A binder for this site on 2,4-dihydroxyhept-2-ene-1,7-dioic acid aldolase, from Pseudomonadales, faces a mixed chemical problem. Hydrophobic side chains lie beside histidines, lysines and arginines, and covering such polar groups costs them their contact with water.

Target sequence: MRPRRKPVQPRARRCASKEASLKASPEHGSEFLTLAANTTVVTENPSRLINRLCKHWGHKFPVRHDEREGEIQLGIGHCRLAVVEAGLEVSVAGESAEQLQQLQQVVADHLKRMASDEILDFSWRP

The starting design, an 86-residue helical minibinder: DEEDEEDLRELIRYIIQIIRRYTRRMIRIIVTYGLDAARRLAAGNGDDAELIRLDMGFMVTLVQNQMQHMRREIREAIEDYIEDNQ

This is the structural model for those sequences.
């Protein structure tokens, strides 16, 4: 007489324990967001663009901003905006190349719409 | 046998919990964007129609991201079940 196989623990308990263990490993943080892209956008009104974008997304995402900087947690990554001498510095970061491309596209499209009559050029760099 | 049937039922329950969790997350995304769009339209922000359209495109992206994670978790659950029953 042979057992066909060992008793198996409930999968919910095993998977729940696995998820709890992952949550209990807190020191990994920012290193998982390793893909980033940056652009310097020439604009006469960088503070206005920061304010408009952050207010627009503030009801949907965690946002913090002032006249010179903005930070937005976009679900698939994050976006940072800063006033610089040439205009507006825009940075996006995500966990995959696909997410990074999506972040680049969504941030650029929104900023272009908010710029009204001003033509914005985005040249994304690592 | 009865033990194998109980293990399969437990896998199915676990998969259903995964589906429920991601479905709630996707519904919340859709409702958040729909309420925002409705508020903008009711307030007479018709000039922002393009911006609402861009937001709907990003909403689809967020929902697709949730579906990708759900599929991965379901696949992993099935793979674990198969490995455990060898």

All structures and outcomes here are computed predictions, with no experiment behind them. Mutations are always in the binder, and each variant is compared with the parent sequence, meaning the best design so far.

## Variant 1: position 58

The mutation is F to W at position 58, in helix 2, where phenylalanine rests against target F61, L74, I76 and V106. Computed binding goes down. Tryptophan keeps those neighbours, adds target Q102 and L103, and hydrogen bonds to the L74 backbone, so the contacts alone don't explain the loss.

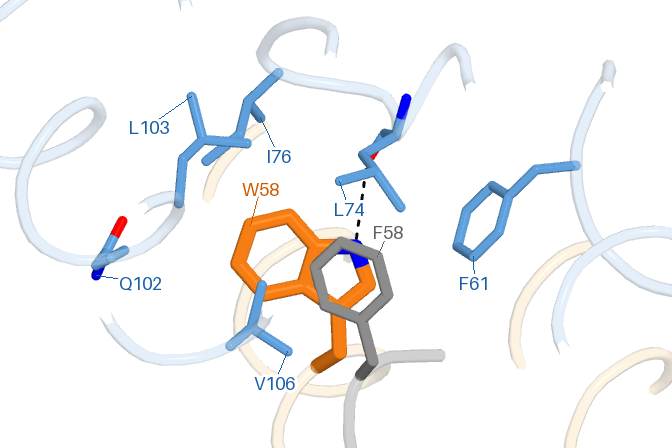
F to W at position 58 near target F61, L74, I76 and V106, with the old side chain gray, the new one orange and target residues blue. The close-ups each come from a single predicted structure, whose polar contacts are dashed; a bond that most other predictions lack is treated as absent in the text.

## Variant 2: position 55

D to N at position 55 replaces a helix 2 aspartate that hydrogen bonds to target H56 and H110 and forms a salt bridge with K60. The variant is predicted to bind far worse, and no reliable complex emerges. Asparagine is nearly the same shape, which points to the lost charge.

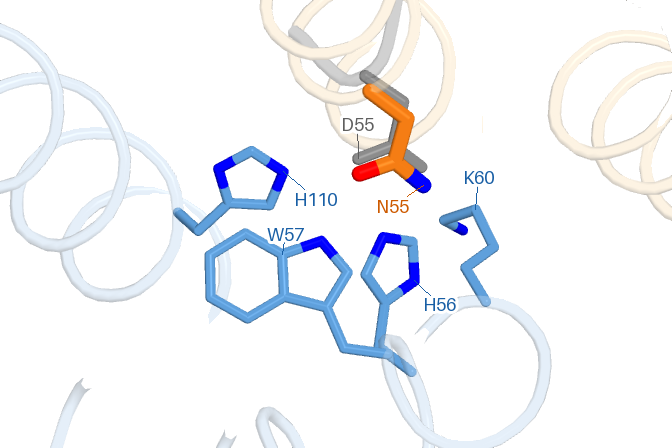
D to N at position 55, overlaid on the parent pose beside target H56, W57, K60 and H110.

## Variant 3: positions 14, 40, 51 and 68

This combines Y to Q at position 14, R to D at position 40, L to I at position 51 and Q to F at position 68. On the target, the tyrosine touches C15, the arginine hydrogen bonds to H56, the leucine meets H56, R113 and M114, and the glutamine grazes E98.

Computed binding is about the same, so the parent sequence stays. The pose shifts, but isoleucine keeps leucine's partners, perhaps because it is similarly compact and nonpolar. The other new residues make no lasting contact.

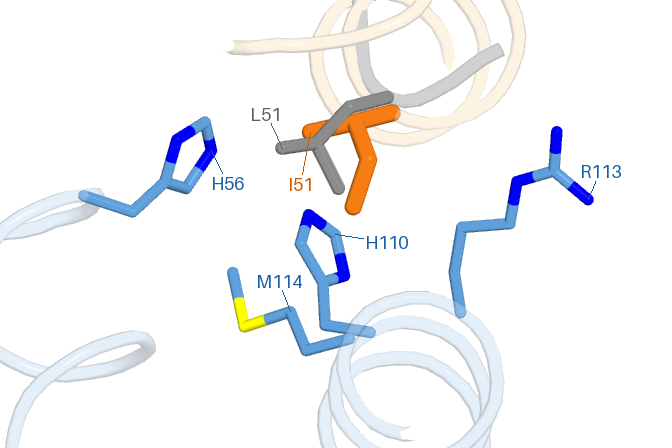
L to I at position 51, with target H56, H110, R113 and M114.

## Variant 4: position 54

L to Q at position 54 changes a helix 2 leucine lying against target D109 and H110. This is predicted to weaken binding greatly, leaving the binder's placement uncertain. Leucine may shield the neighbouring hydrogen bonds from water in a way that glutamine cannot.

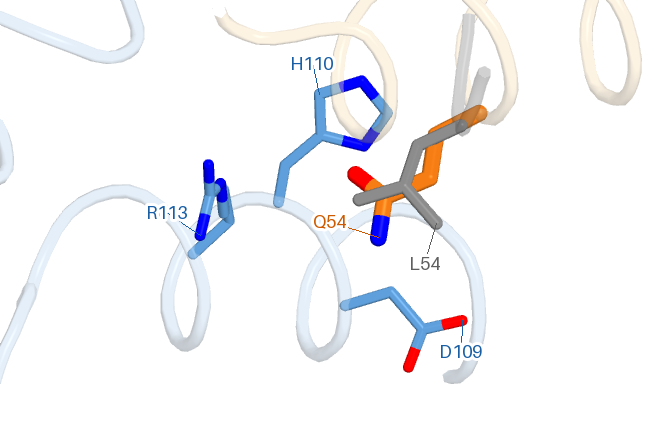
L to Q at position 54, with target D109, H110 and R113.

## Variant 5: position 36

In helix 1, D to Q at position 36 replaces another salt bridge partner of target K60. The result is expected to be a much weaker binder, with no dependable pose. A neutral amide probably cannot stand in for the charge pair.

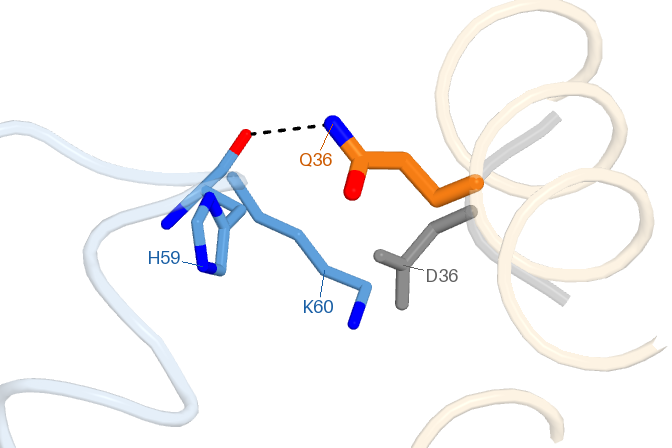
D to Q at position 36, beside target H59 and K60.

## Variant 6: position 36

D to Y at position 36 swaps the same partner of target K60 for an aromatic ring. Computed binding drops sharply, and the docking is unresolved. With very different neutral residues faring alike, the missing carboxylate is the likely cause.

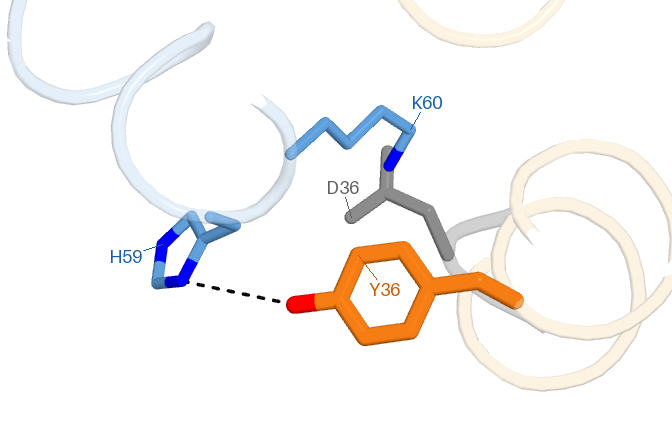
D to Y at position 36, beside target H59 and K60.

## Variant 7: positions 7, 33, 54 and 58

The mutations are D to L at position 7, Y to M at position 33, L to I at position 54 and F to W at position 58. The aspartate skims target V8, the tyrosine touches K60, the leucine covers D109 and H110, and the phenylalanine occupies the hydrophobic patch.

Together they are predicted to diminish binding severely, giving no trustworthy pose. Tryptophan is already unfavorable alone, but the blame cannot be apportioned.

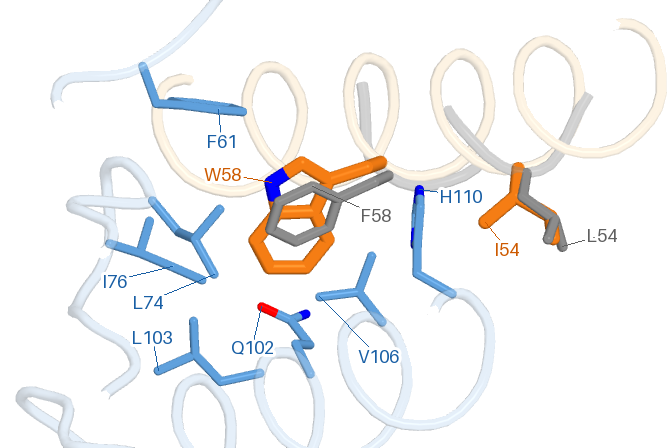
F to W at position 58 and L to I at position 54, near target F61, L74, I76, V106 and H110.

## Variant 8: positions 4, 11, 47 and 51

Here D to Q at position 4 joins L to Q at position 11, D to R at position 47 and L to Q at position 51. Binder D4 and loop residue D47 brush target R5 and R113, respectively. Binder L11 touches target R11, and L51 meets target H56, R113 and M114.

This variant is predicted to bind much worse and cannot be placed reliably. Lost leucine packing or a positive charge near target R113 could each contribute.

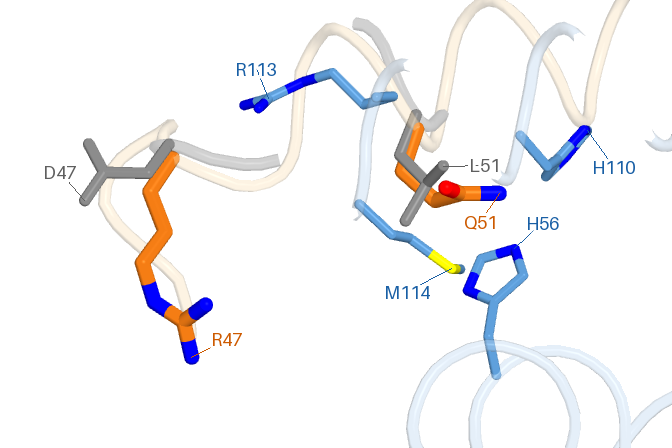
L to Q at position 51 and D to R at position 47, overlaid on the parent pose with target H56, H110, R113 and M114.

## Variant 9: positions 14, 55, 58 and 68

This variant has Y to L at position 14, D to V at position 55, F to M at position 58 and Q to L at position 68. The old residues meet, in order, target C15, the H56/K60/H110 cluster, the hydrophobic patch and, marginally, E98.

Computed binding falls steeply, with no settled pose. Losing the position 55 carboxylate may suffice, though the other mutations are not isolated.

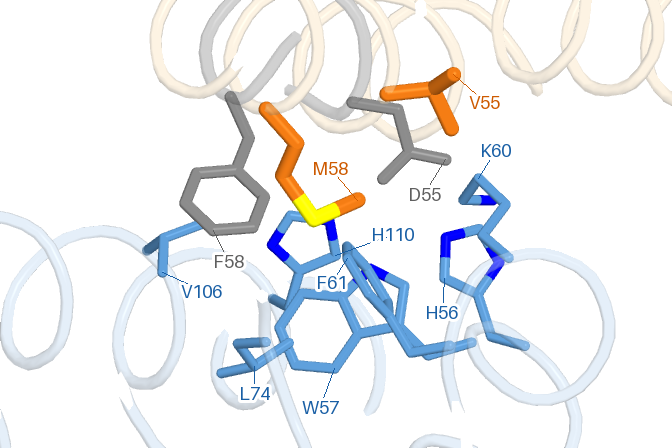
D to V at position 55 and F to M at position 58, overlaid on the parent pose with target H56, K60, F61 and H110.

## Variant 10: positions 4, 10, 54 and 65

The set is D to V at position 4, E to D at position 10, L to Y at position 54 and N to P at position 65. On the target, the aspartate grazes R5, the glutamate contacts P10 and the R11 backbone, the leucine covers D109 and H110, and the asparagine touches I76.

A far weaker binder is expected, and its position is unclear. Tyrosine may crowd the interface, or proline may distort helix 2.

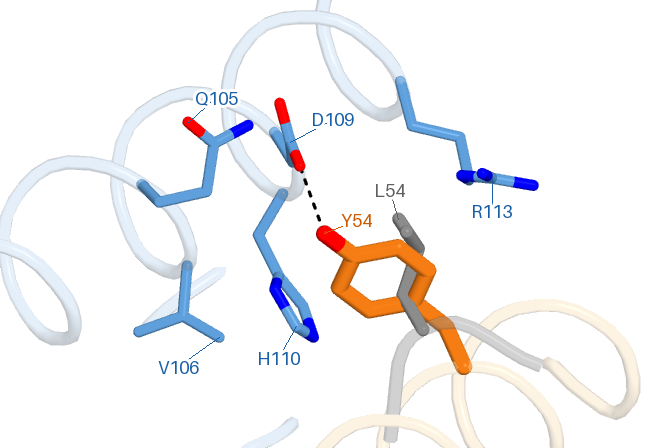
L to Y at position 54, near target V106, D109, H110 and R113.

## Variant 11: position 77

A to W at position 77 enlarges a helix 2 residue that only just reaches target R11. It is predicted to weaken binding substantially. Tryptophan leans on target R14, the pose moves, and binder D84 loses its salt bridge to that arginine, suggesting that the bulk displaces the helix.

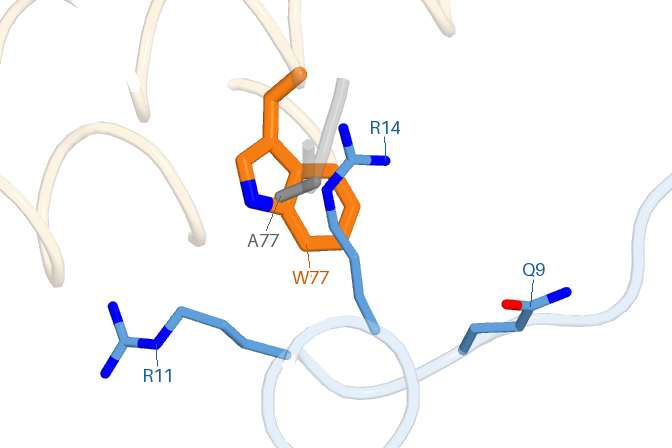
A to W at position 77, with target Q9, R11 and R14.

## Variant 12: position 55

D to T at position 55 offers a hydroxyl where aspartate engages target H56, H110 and K60. Computed binding goes far down, without a credible complex. As with asparagine, hydrogen bonding ability apparently cannot replace the charge.

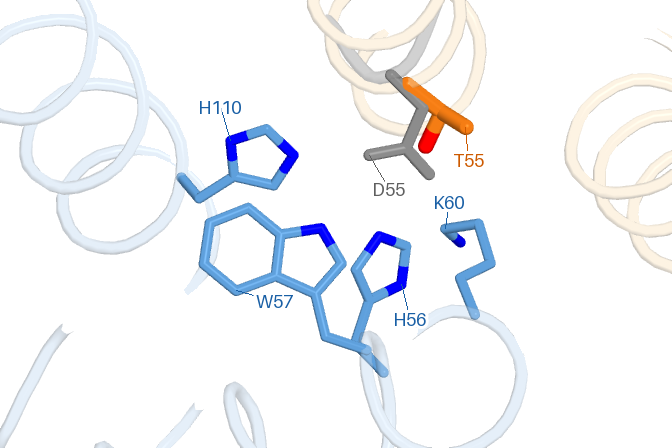
D to T at position 55, overlaid on the parent pose beside target H56, W57, K60 and H110.

## Variant 13: position 61

T to N at position 61 alters a helix 2 contact with target Q102. Predicted binding is essentially unchanged, and threonine stays. Asparagine touches the same glutamine, so these small polar residues seem interchangeable here.

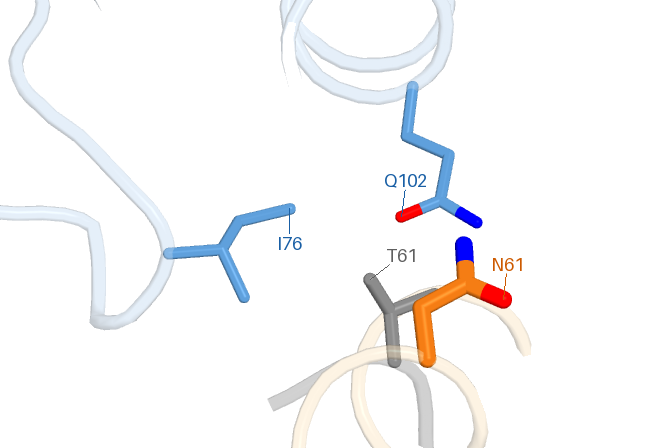
T to N at position 61, with target I76 and Q102.

## Variant 14: position 10

E to I at position 10 replaces a helix 1 glutamate that touches target P10 and hydrogen bonds to the R11 backbone. Computed binding holds about level, and the mutation is not kept. Isoleucine meets target A12 while binder E3 gains a salt bridge to target R4, possibly offsetting the lost bond.

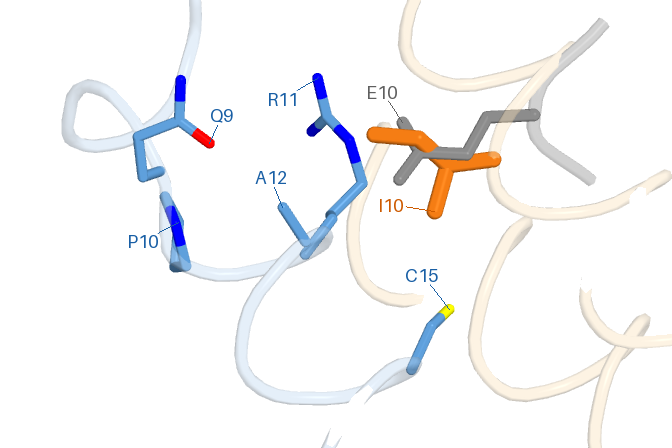
E to I at position 10, near target P10, R11 and A12.

## Variant 15: position 65

N to S at position 65 shortens a helix 2 residue resting on target I76. The variant is predicted to bind better and becomes the parent sequence. Serine and binder H69 hydrogen bond to target E98, and binder D48 pairs with target R113. These polar gains may outweigh some packing lost by binder F58 and L62.

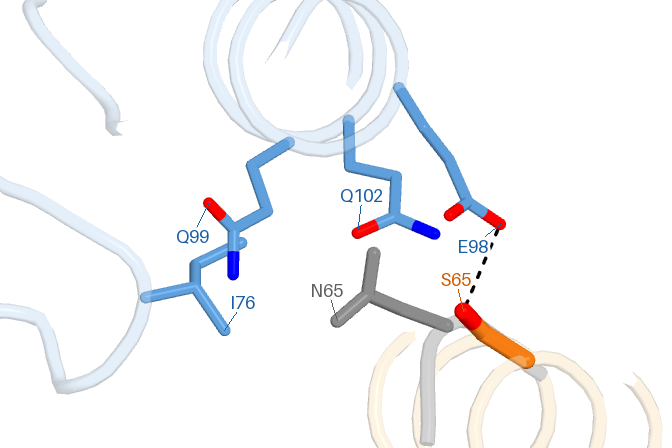
N to S at position 65, with target I76, E98, Q99 and Q102.

## Variant 16: positions 13, 33, 40 and 61

The mutations are R to E at position 13, Y to F at position 33, R to M at position 40 and T to I at position 61. Binder R13 has no consistent target partner, Y33 touches target K60 and F61, and T61 touches target Q102. Binder R40 hydrogen bonds to the target H56 backbone but sits near the positive K60.

The combination is predicted to boost binding and is carried forward. Phenylalanine and isoleucine keep their predecessors' partners, methionine lies against target H56, and binder D55 gains packing against target K60. Relief of charge repulsion is plausible, but variant 3 also removes this arginine without a gain, and no mutation can be credited alone.

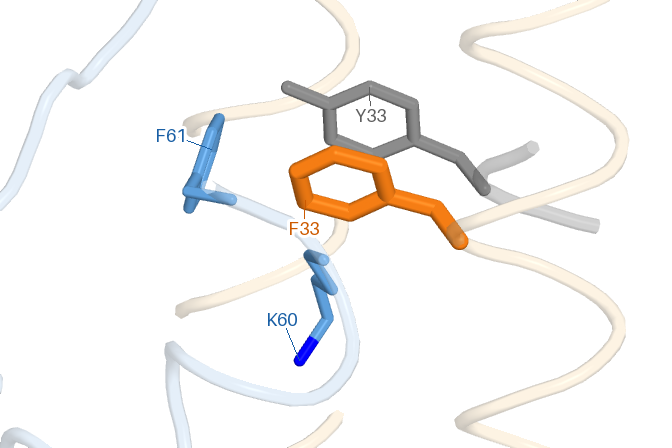
Y to F at position 33, beside target K60 and F61.

## Variant 17: positions 2, 32, 51 and 61

This combines E to D at position 2, T to E at position 32, L to Y at position 51 and I to Y at position 61. Binder E2 has no regular target contact. The threonine touches target K60, the leucine H56, R113 and M114, and the isoleucine Q102.

The variant is predicted to bind far worse and is dropped. Binder Y51 hydrogen bonds to the backbone of target R113 and M114 but leaves H56, Y61 adds target I76, and E32 stays against target K60. The pose shifts, perhaps to accommodate the larger rings.

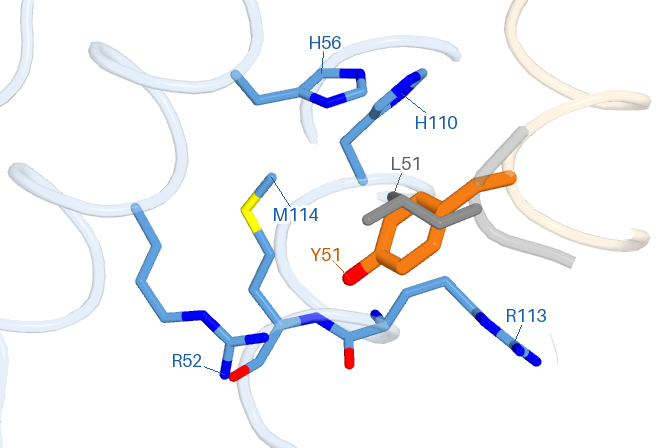
L to Y at position 51, near target H56, H110, R113 and M114.

## What the predictions favor

The best design is variant 16, which retains serine at position 65 and is predicted to bind far better than the start: DEEDEEDLRELIEYIIQIIRRYTRRMIRIIVTFGLDAARMLAAGNGDDAELIRLDMGFMVILVQSQMQHMRREIREAIEDYIEDNQ

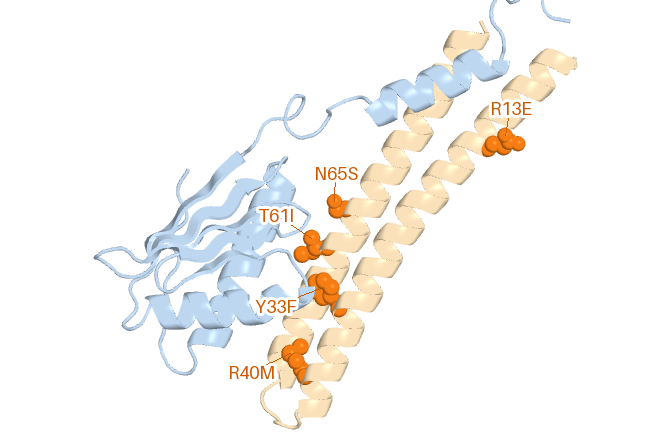
The final complex, with the target pale blue, the binder pale orange and side chains that differ from the start as orange spheres.

The predictions favor aspartates at binder positions 36 and 55, both paired with target K60, with D55 also hydrogen bonding to target H56 and H110. Beside them, helix 2 supplies a nonpolar face: leucine or possibly isoleucine at 51, leucine at 54, and F58 and L62 on the hydrophobic patch. In the final model, binder F58 contacts target W57, F61, L74, I76 and V106.

At the edge, serine suits position 65, although its modelled partner varies, being target Q99 in the final complex. Binder E13, F33, M40 and I61 are supported only as a group, and position 10 appears tolerant.

The predictions argue against neutralizing either key aspartate, putting glutamine at 54, or introducing tryptophan at 58 or 77. Bulky residues at 51 and 54 are also suspect, though they appear only alongside other mutations.